# Substitutions in a minibinder against a clostridial winged helix regulator

The target is a winged helix family transcriptional regulator from Clostridia.

Target sequence: MTVKGNKEIEFTFTEFEILLLLAQNAGMVFSKEKIYNIVWKEPYFGDYNIVMSHIRNLRGKIEDNPSKPIYIQTVWGVGYRFNKNLSSGL

Starting binder: QKKKSKKEKEKEEFARKMNRAFMAFVRAFEEESADPSSDDGATIAAKLAALKVIYKILKKAGLLTPELQKYVISAFEAYKKKQ

Predicted starting complex, target first:
């Protein structure tokens, strides 16, 4: 998918799948390797930095402040999780 | 037969995949929220919050079919009724 005309909305399907994976398992911490294996559905032969890039892009799209994310949290040394404490605001 | 550009094929595939993946998420949420032994309430509430964020993003992007939109709202209402 490319940037179209004047619209800025750009989800790749892979970014979307990562979001759904984390959200379906809110509170669970997923390593970069586990995210890759589940979402790409193939043996990993490369750099897990592609997962980091997708997380950065996701945060840019869903976080009010990507530098202080409230939906997708980093657990340093472990991986990423969807914040379990988001039930407020419905 | 009509020739589609690589970009057009990618856009169509993208939309189909997103609708399918989101529907699967909504169905999983419904099954888990209906089964008291499946997850705890805090986890289910967090999944509802995620569902709302995803719904809002996809709706704004014009990526939701009317059927999926209606189905998701029903899932919200069913969960709220349970609270």
């Amino acid at each position: 998918m490319t940037v179209k005309g004047n619209k800025e909305i750009e989800f790749t399907f892979t970014e979307f799948e990562i979001l759904l994976l984390l959200a379906q398992n809110a509170g669970m911490v997923f390593s970069k390797e586990k995210i890759y294996n589940i979402v790409w559905k193939e043996p990993y032969f490369g750099d897990y930095n592609i997962v980091m890039s997708h997380i950065r892009n996701l945060r840019g799209k869903i976080e009010d402040n990507p530098s202080k994310p409230i939906y997708i949290q980093t657990v340093w040394g472990v991986g990423y999780r969807f914040n379990k404490n988001l039930s407020s605001g419905l | 037969q009509k020739k589609k550009s690589k970009k057009e094929k990618e856009k169509e595939e993208f939309a189909r995949k997103m609708n399918r993946a989101f529907m699967a998420f909504v169905r999983a949420f419904e099954e888990e929220s209906a089964d008291p032994s499946s997850d705890d309430g805090a986890t289910i509430a967090a999944k509802l919050a995620a569902l709302k964020v995803i719904y809002k993003i996809l709706k704004k992007a014009g990526l939701l079919t009317p059927e999926l939109q209606k189905y998701v709202i029903s899932a919200f209402e069913a969960y709220k009724k349970k609270q």

All structures and binding effects here are predictions from computer-generated interfaces, and none was measured.

## 1. M18R and A50L

In the binder's first helix, M18 lay against target F11, F13 and F16, while A50, in the second, met target A23 and F82. This mutant lost a great deal of predicted affinity and was dropped. It could not be placed reliably on the target. A charge among phenylalanines or a bulky leucine in an alanine's space could each have been responsible.

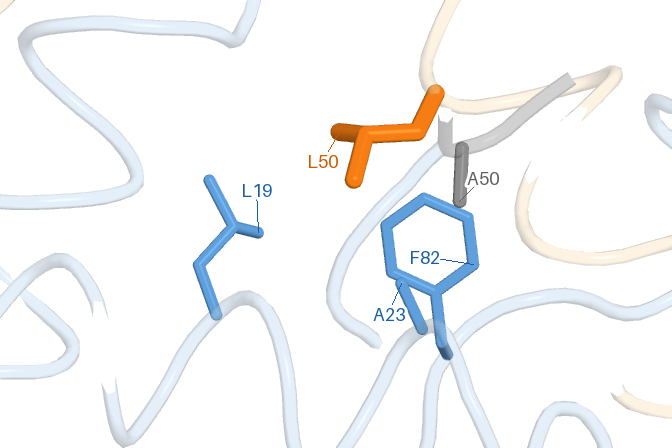
A50L near target L19, A23 and F82, with the old side chain gray, the new one orange and target residues blue. In every panel, a dashed line is a polar contact in that particular model; the discussion ignores those that don't recur across predictions.

## 2. F22V and A45G

Binder F22, in helix 1, only grazed target F16 and L20, and A45, in helix 2, brushed target S87. The modelled complex was likely looser than the starting one, so neither substitution was kept. V22 settled against target F16, but binder L58 lost its hold on that ring, and G45 merely skimmed target L86 and S87. Poorer packing around F16, or a helix loosened by glycine, may have been the cost.

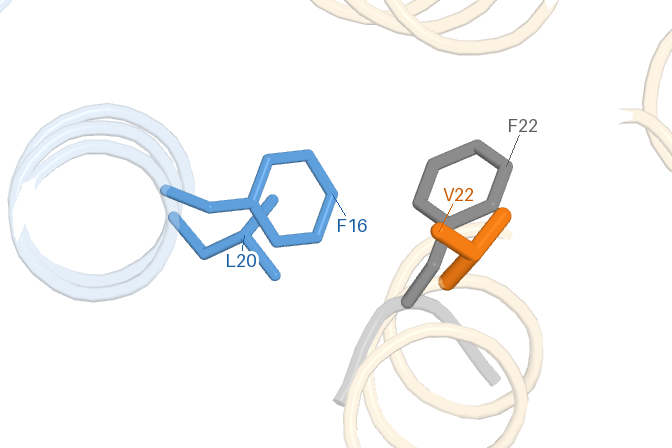
F22V beside target F16 and L20.

## 3. A49V and L58M

Both positions were in binder helix 2, where A49 touched target L86 and L58 touched target F16. Predicted binding was stronger than that of the starting binder, and this mutant became the best design so far. V49 reached target Y71 as well as L86, M58 stayed on F16, and binder T43 gained a hydrogen bond to target K84. Valine plausibly filled space that alanine had left empty, although methionine may have contributed too.

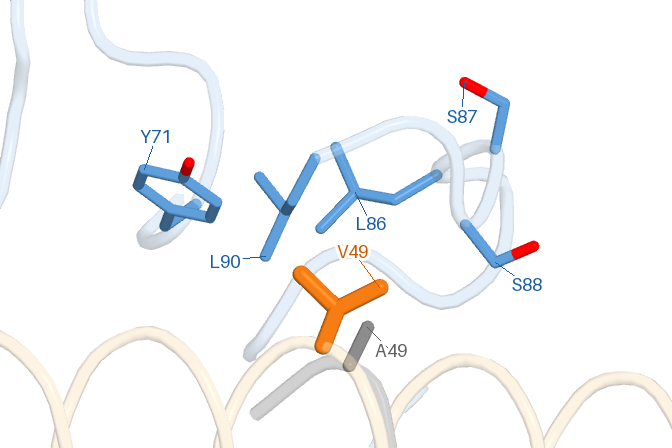
A49V with target Y71, L86 and their neighbours.

## 4. F22M and I54K

Binder F22 now rested on target F16, and I54, in helix 2, sat against target F16 and L19. With these substitutions the complex was predicted to form far less readily, and both were discarded. No dependable binding arrangement emerged. I would suspect the lysine, since burying a charge among nonpolar side chains is expensive, but it was not tested apart from F22M.

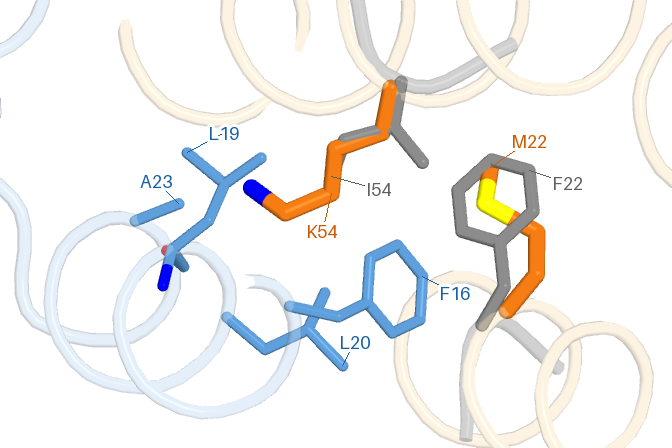
I54K and F22M laid onto the earlier design's pose, near target F16, L19, L20 and A23.

## 5. K11G and V53S

Binder K11, in helix 1, had no lasting contact with the target, whereas V53, in helix 2, leaned on target Y71. The pair seemed to hurt predicted binding and was left behind. S53 still touched Y71 and G11 remained out of contact, but the binder shifted. Its I54 and A61 picked up target A23 and I9, while its A21 left target F13, and both the D40 salt bridge and the T43 hydrogen bond to target K84 disappeared. A small polar serine may have anchored helix 2 poorly, or glycine may have weakened helix 1.

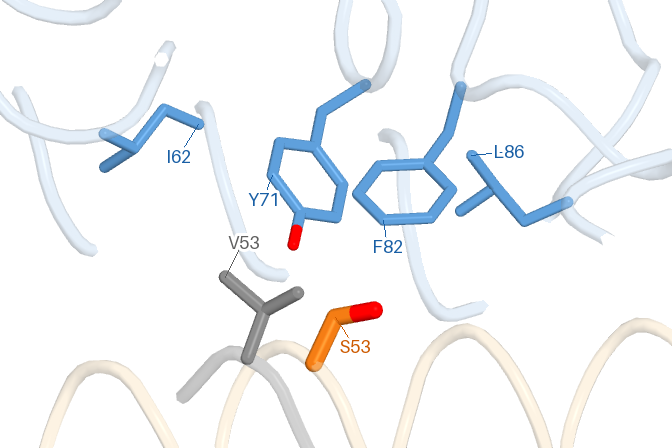
V53S among target I62, Y71, F82 and L86.

## 6. K17W and K52M

These binder lysines both lay along nonpolar target residues, K17 of helix 1 on F13 and K52 of helix 2 on L90. The computation suggested that replacing them probably impaired binding severely, and the mutant was abandoned. It had no trustworthy placement to inspect. A rigid tryptophan might not fit where a flexible lysine had, though this mutant could not separate the two changes.

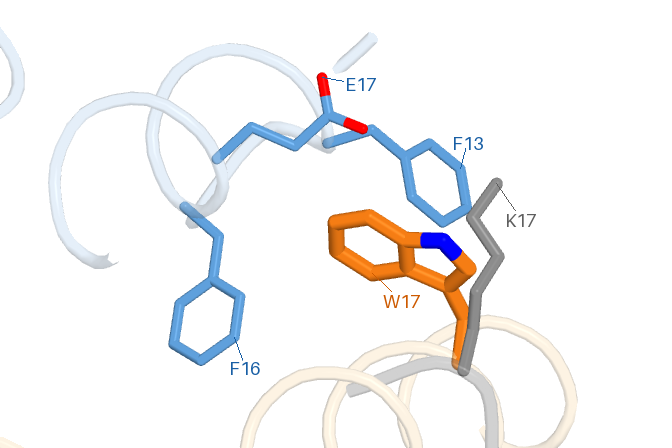
K17W near target F13, F16 and E17.

## 7. A42D

Binder A42, in helix 2, touched target K84. The A42D mutant kept about the same predicted affinity and was not adopted. The aspartate also lay against K84 but made no salt bridge with it. An opposite charge nearby apparently offered little, perhaps because binder D40 already paired with that lysine.

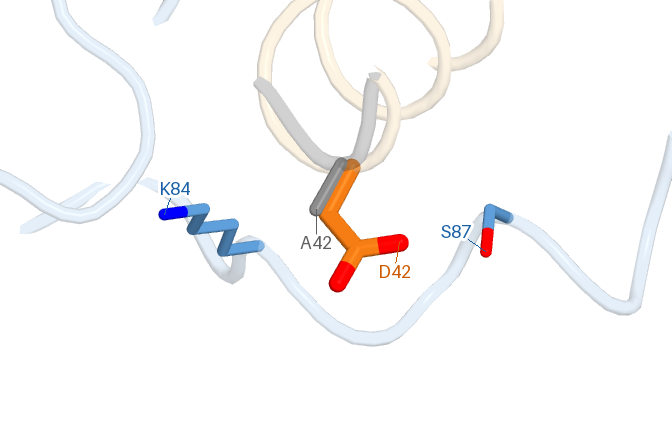
A42D beside target K84 and S87.

## 8. A50G and I57L

Along binder helix 2, A50 contacted target A23 and F82, and I57 contacted target F11 and I62. The mutant's modelled complex was likely tighter, making it the best design so far. G50 scarcely reached A23 and F82, and L57 held only F11, yet binder V49 gained target F82 and binder L63 gained target F11. Removing the methyl at position 50 may have let the helix settle differently. That would fit the outcome with leucine there, although neither replacement was made alone.

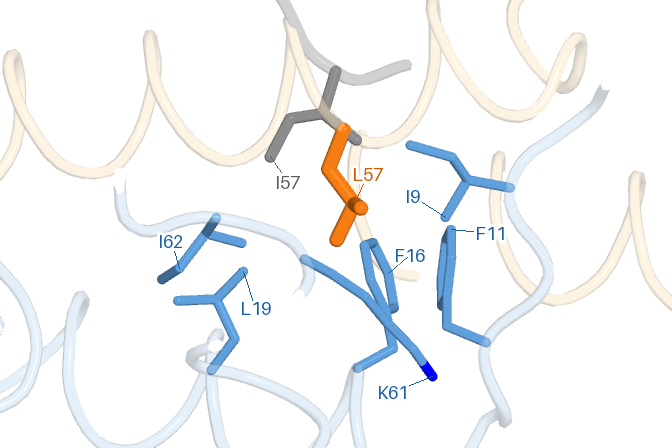
I57L with target F11, I62 and surrounding residues.

## 9. F14Y and F25N

In binder helix 1, F14 covered target T12 and F13, and F25 spanned target L20, A23 and Q24. Binding was predicted to be much weaker than for the best design so far, which stayed in place. Y14 had no persistent partner, and N25 retained only Q24. The binder moved, losing the contact of its A21 with target F16 and the bonds from its D40 and T43 to target K84. Making both nonpolar anchors more polar probably unseated the helix.

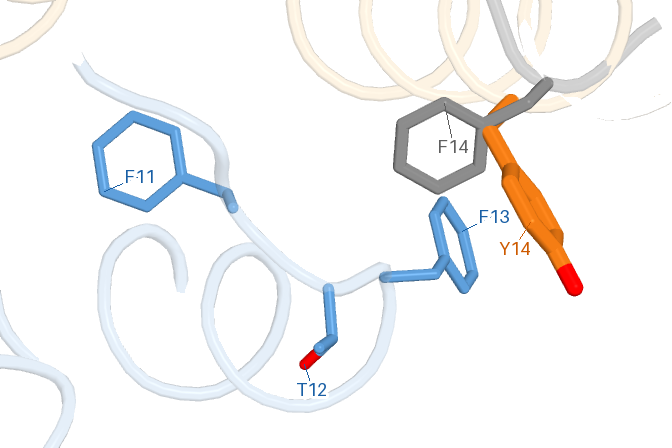
F14Y near target F11, T12 and F13.

## 10. F25M and V49I

Binder F25 lay across target L20, A23 and Q24, while binder V49 fitted against target Y71, F82 and L86. After these substitutions the complex was expected to form less readily, so they were dropped. M25 kept the same partners as phenylalanine, but I49 held only L86. Isoleucine may have been too large for a site that suited valine, or methionine may have covered its patch less well than a flat ring.

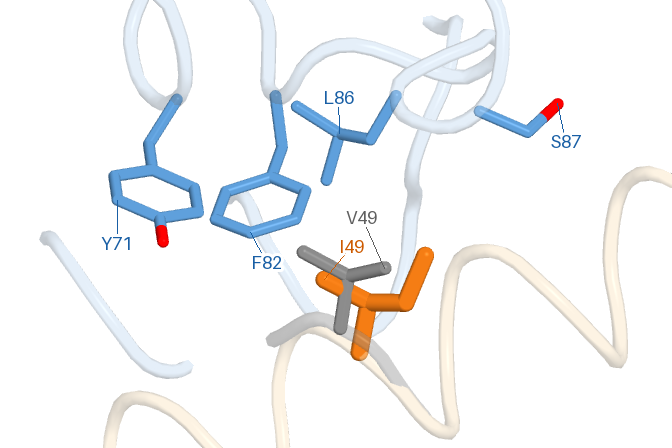
V49I among target Y71, F82, L86 and S87.

## 11. A21F and A61L

Binder A21, in helix 1, touched target F13 and F16, and A61, in helix 2, touched target F11. Enlarging both appeared to harm modelled binding, and neither change was retained. F21 added target E17 and L20 to its partners, but L61 made no stable contact and binder L63 came off target F11. Disruption around F11 may have outweighed whatever the new ring offered.

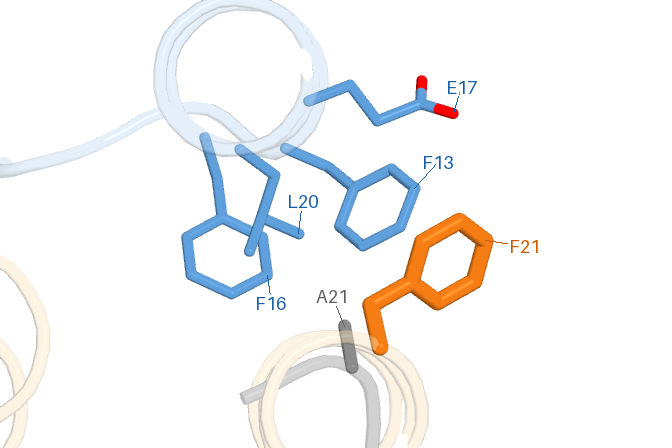
A21F against target F13, F16, E17 and L20.

## 12. A24G and A45K

Binder A24, in helix 1, had no regular target partner, and A45, in helix 2, just brushed target S87. Together the substitutions probably improved binding in the model, and this became the best design so far. Neither G24 nor K45 contacted the target consistently, so the contacts did not explain the gain.

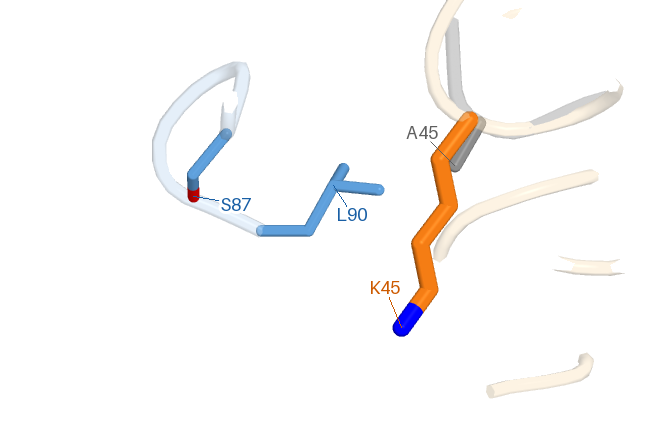
A45K near target S87 and L90.

## 13. Y79T

Y79 sat in the binder's third helix, without sustained target contact. The Y79T mutant lost predicted affinity, so tyrosine stayed. Threonine made no lasting contact either, leaving no direct explanation at the interface. This smaller, beta-branched residue may have supported the binder's own helical bundle less well.

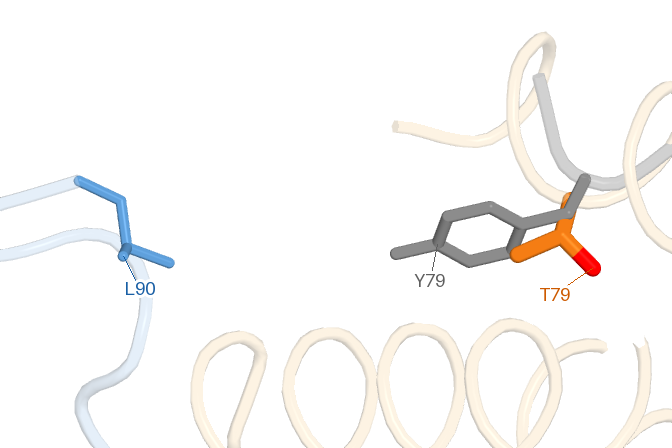
Y79T with target L90.

## 14. F14Y and D40G

Binder F14 rested on target T12 and F13, and D40, in a binder loop, formed a salt bridge with target K84. The predicted complex was likely looser than with the best design so far, and the pair was rejected. Y14 now touched target F11 and F13 and hydrogen-bonded to the F11 backbone, but G40 offered nothing in place of the salt bridge. Binder F25, V49 and V53 also lost target L20, F82 and I62, respectively. Losing the charge pair could account for the result, although both mutants containing Y14 fared poorly.

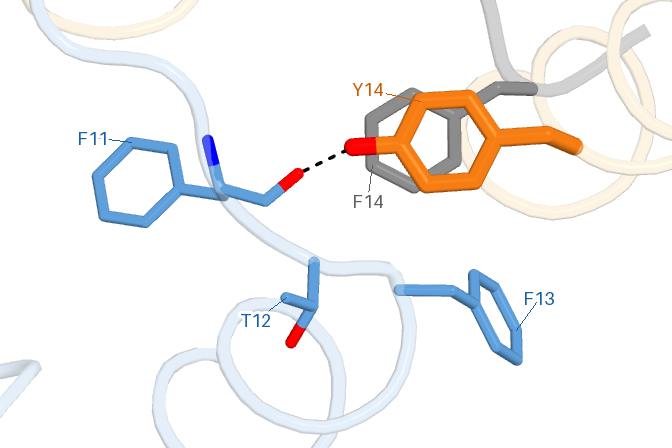
F14Y beside target F11, T12 and F13.

## 15. V53I

Binder V53, in helix 2, contacted target I62 and Y71. Computed binding was stronger with V53I, which gave a new best design so far. Isoleucine kept both partners and reached target F82, while binder F22 regained target F16 and binder M58 gained target F11. This substitution stood alone, so the credit was its own. The extra carbon probably filled the hydrophobic site better, consistent with the decline when serine was tried there alongside K11G.

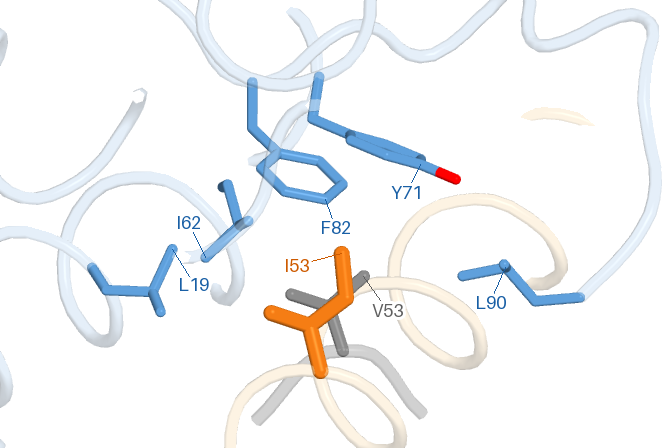
V53I among target L19, I62, Y71, F82 and L90.

## 16. K52M and K56S

Neither K52 nor K56, both in binder helix 2, was in steady touch with the target at this stage. With both replaced, the complex was predicted to form about as readily, and the lysines were kept. M52 and S56 also stayed clear of the target. The tolerance of K52M here cast more suspicion on K17W in mutant 6, although K52 had touched target L90 in that earlier background.

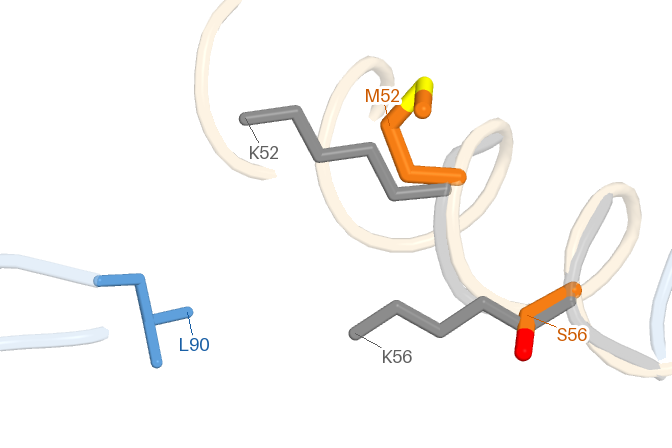
K52M and K56S with target L90.

## 17. A21K and A42D

Binder A21 lay against target F16, and binder A42 only skimmed target K84. The pair looked neutral for predicted binding and was not carried forward. K21 ran along target F16 and L20 and formed a salt bridge with target E17, while D42 grazed target K84 and N85. Since A42D had been neutral alone, the new bridge probably added little, perhaps just repaying the cost of desolvating its charges.

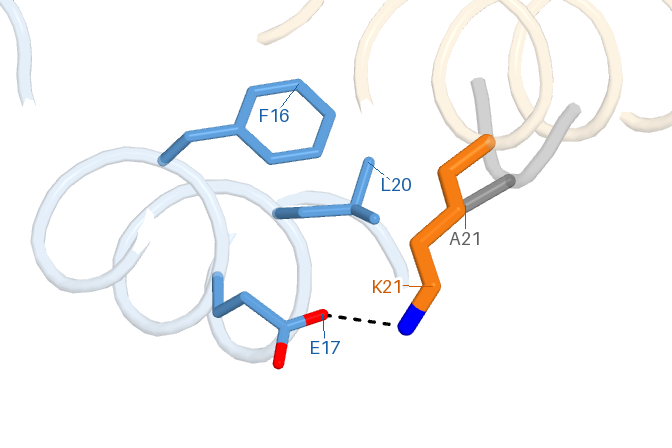
A21K beside target F16, E17 and L20.

## 18. D35I

D35 occupied a binder loop and had no consistent target contact. According to the prediction, D35I probably impaired binding, and it was discarded. I35 found no partner either, while binder K60 lost target I9 and binder L63 lost target F11. Those losses were far along the chain, so any link was indirect, possibly through a change in loop shape that tilted helix 2.

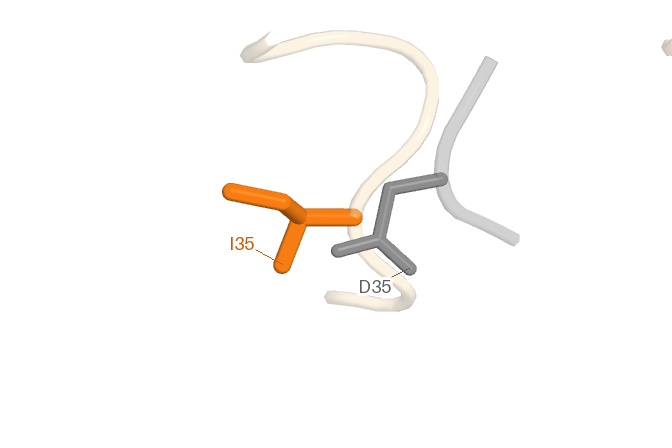
D35I, with no target residue close enough to be drawn.

## The best design and what the target favors

The best design overall was mutant 15, which carried A24G, A45K, A49V, A50G, V53I, I57L and L58M. It was predicted to bind far better than the starting binder, with a confidently modelled interface.

Final binder: QKKKSKKEKEKEEFARKMNRAFMGFVRAFEEESADPSSDDGATIKAKLVGLKIIYKLMKKAGLLTPELQKYVISAFEAYKKKQ

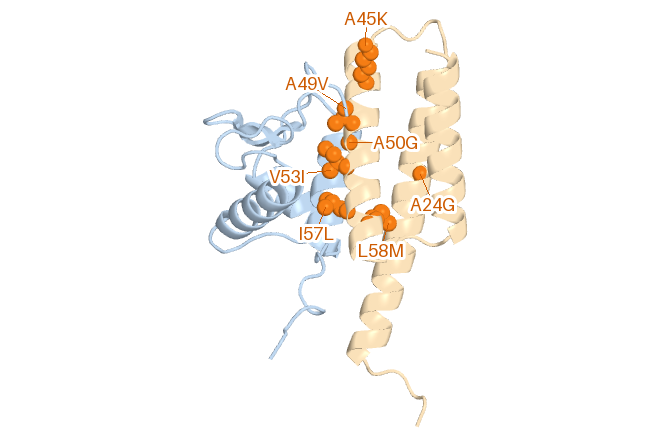
The whole final complex, with the target pale blue, the binder pale orange and side chains that differ from the start as orange spheres.

The predictions favored two helices presenting closely fitted nonpolar side chains. On binder helix 1, that meant F14 and the flexible K17 on target F13, M18 among target F11, F13 and F16, A21 and F22 on F16, and the F25 ring across target L20, A23 and Q24.

On helix 2, they favored valine at 49 against target Y71 and L86, glycine at 50, and isoleucine at 53 against target I62, Y71 and F82. Medium-sized hydrophobic residues completed the surface, with binder I54 on target F16, L19 and L20, and binder L57, M58 and loop residue L63 gathered around target F11. The polar links retained were the salt bridge from binder D40 to target K84 and the hydrogen bond from binder K47 to the target Q24 backbone.

The predictions argued against charge at binder positions 18 and 54, more polar residues at 14, 25 and 53, and extra bulk at 17, 50 and 61 or beyond valine at 49, though all these warnings came from paired substitutions. New charges at 21 and 42 brought no predicted gain. Binder D35 and Y79 were best left alone, even though neither steadily touched the target.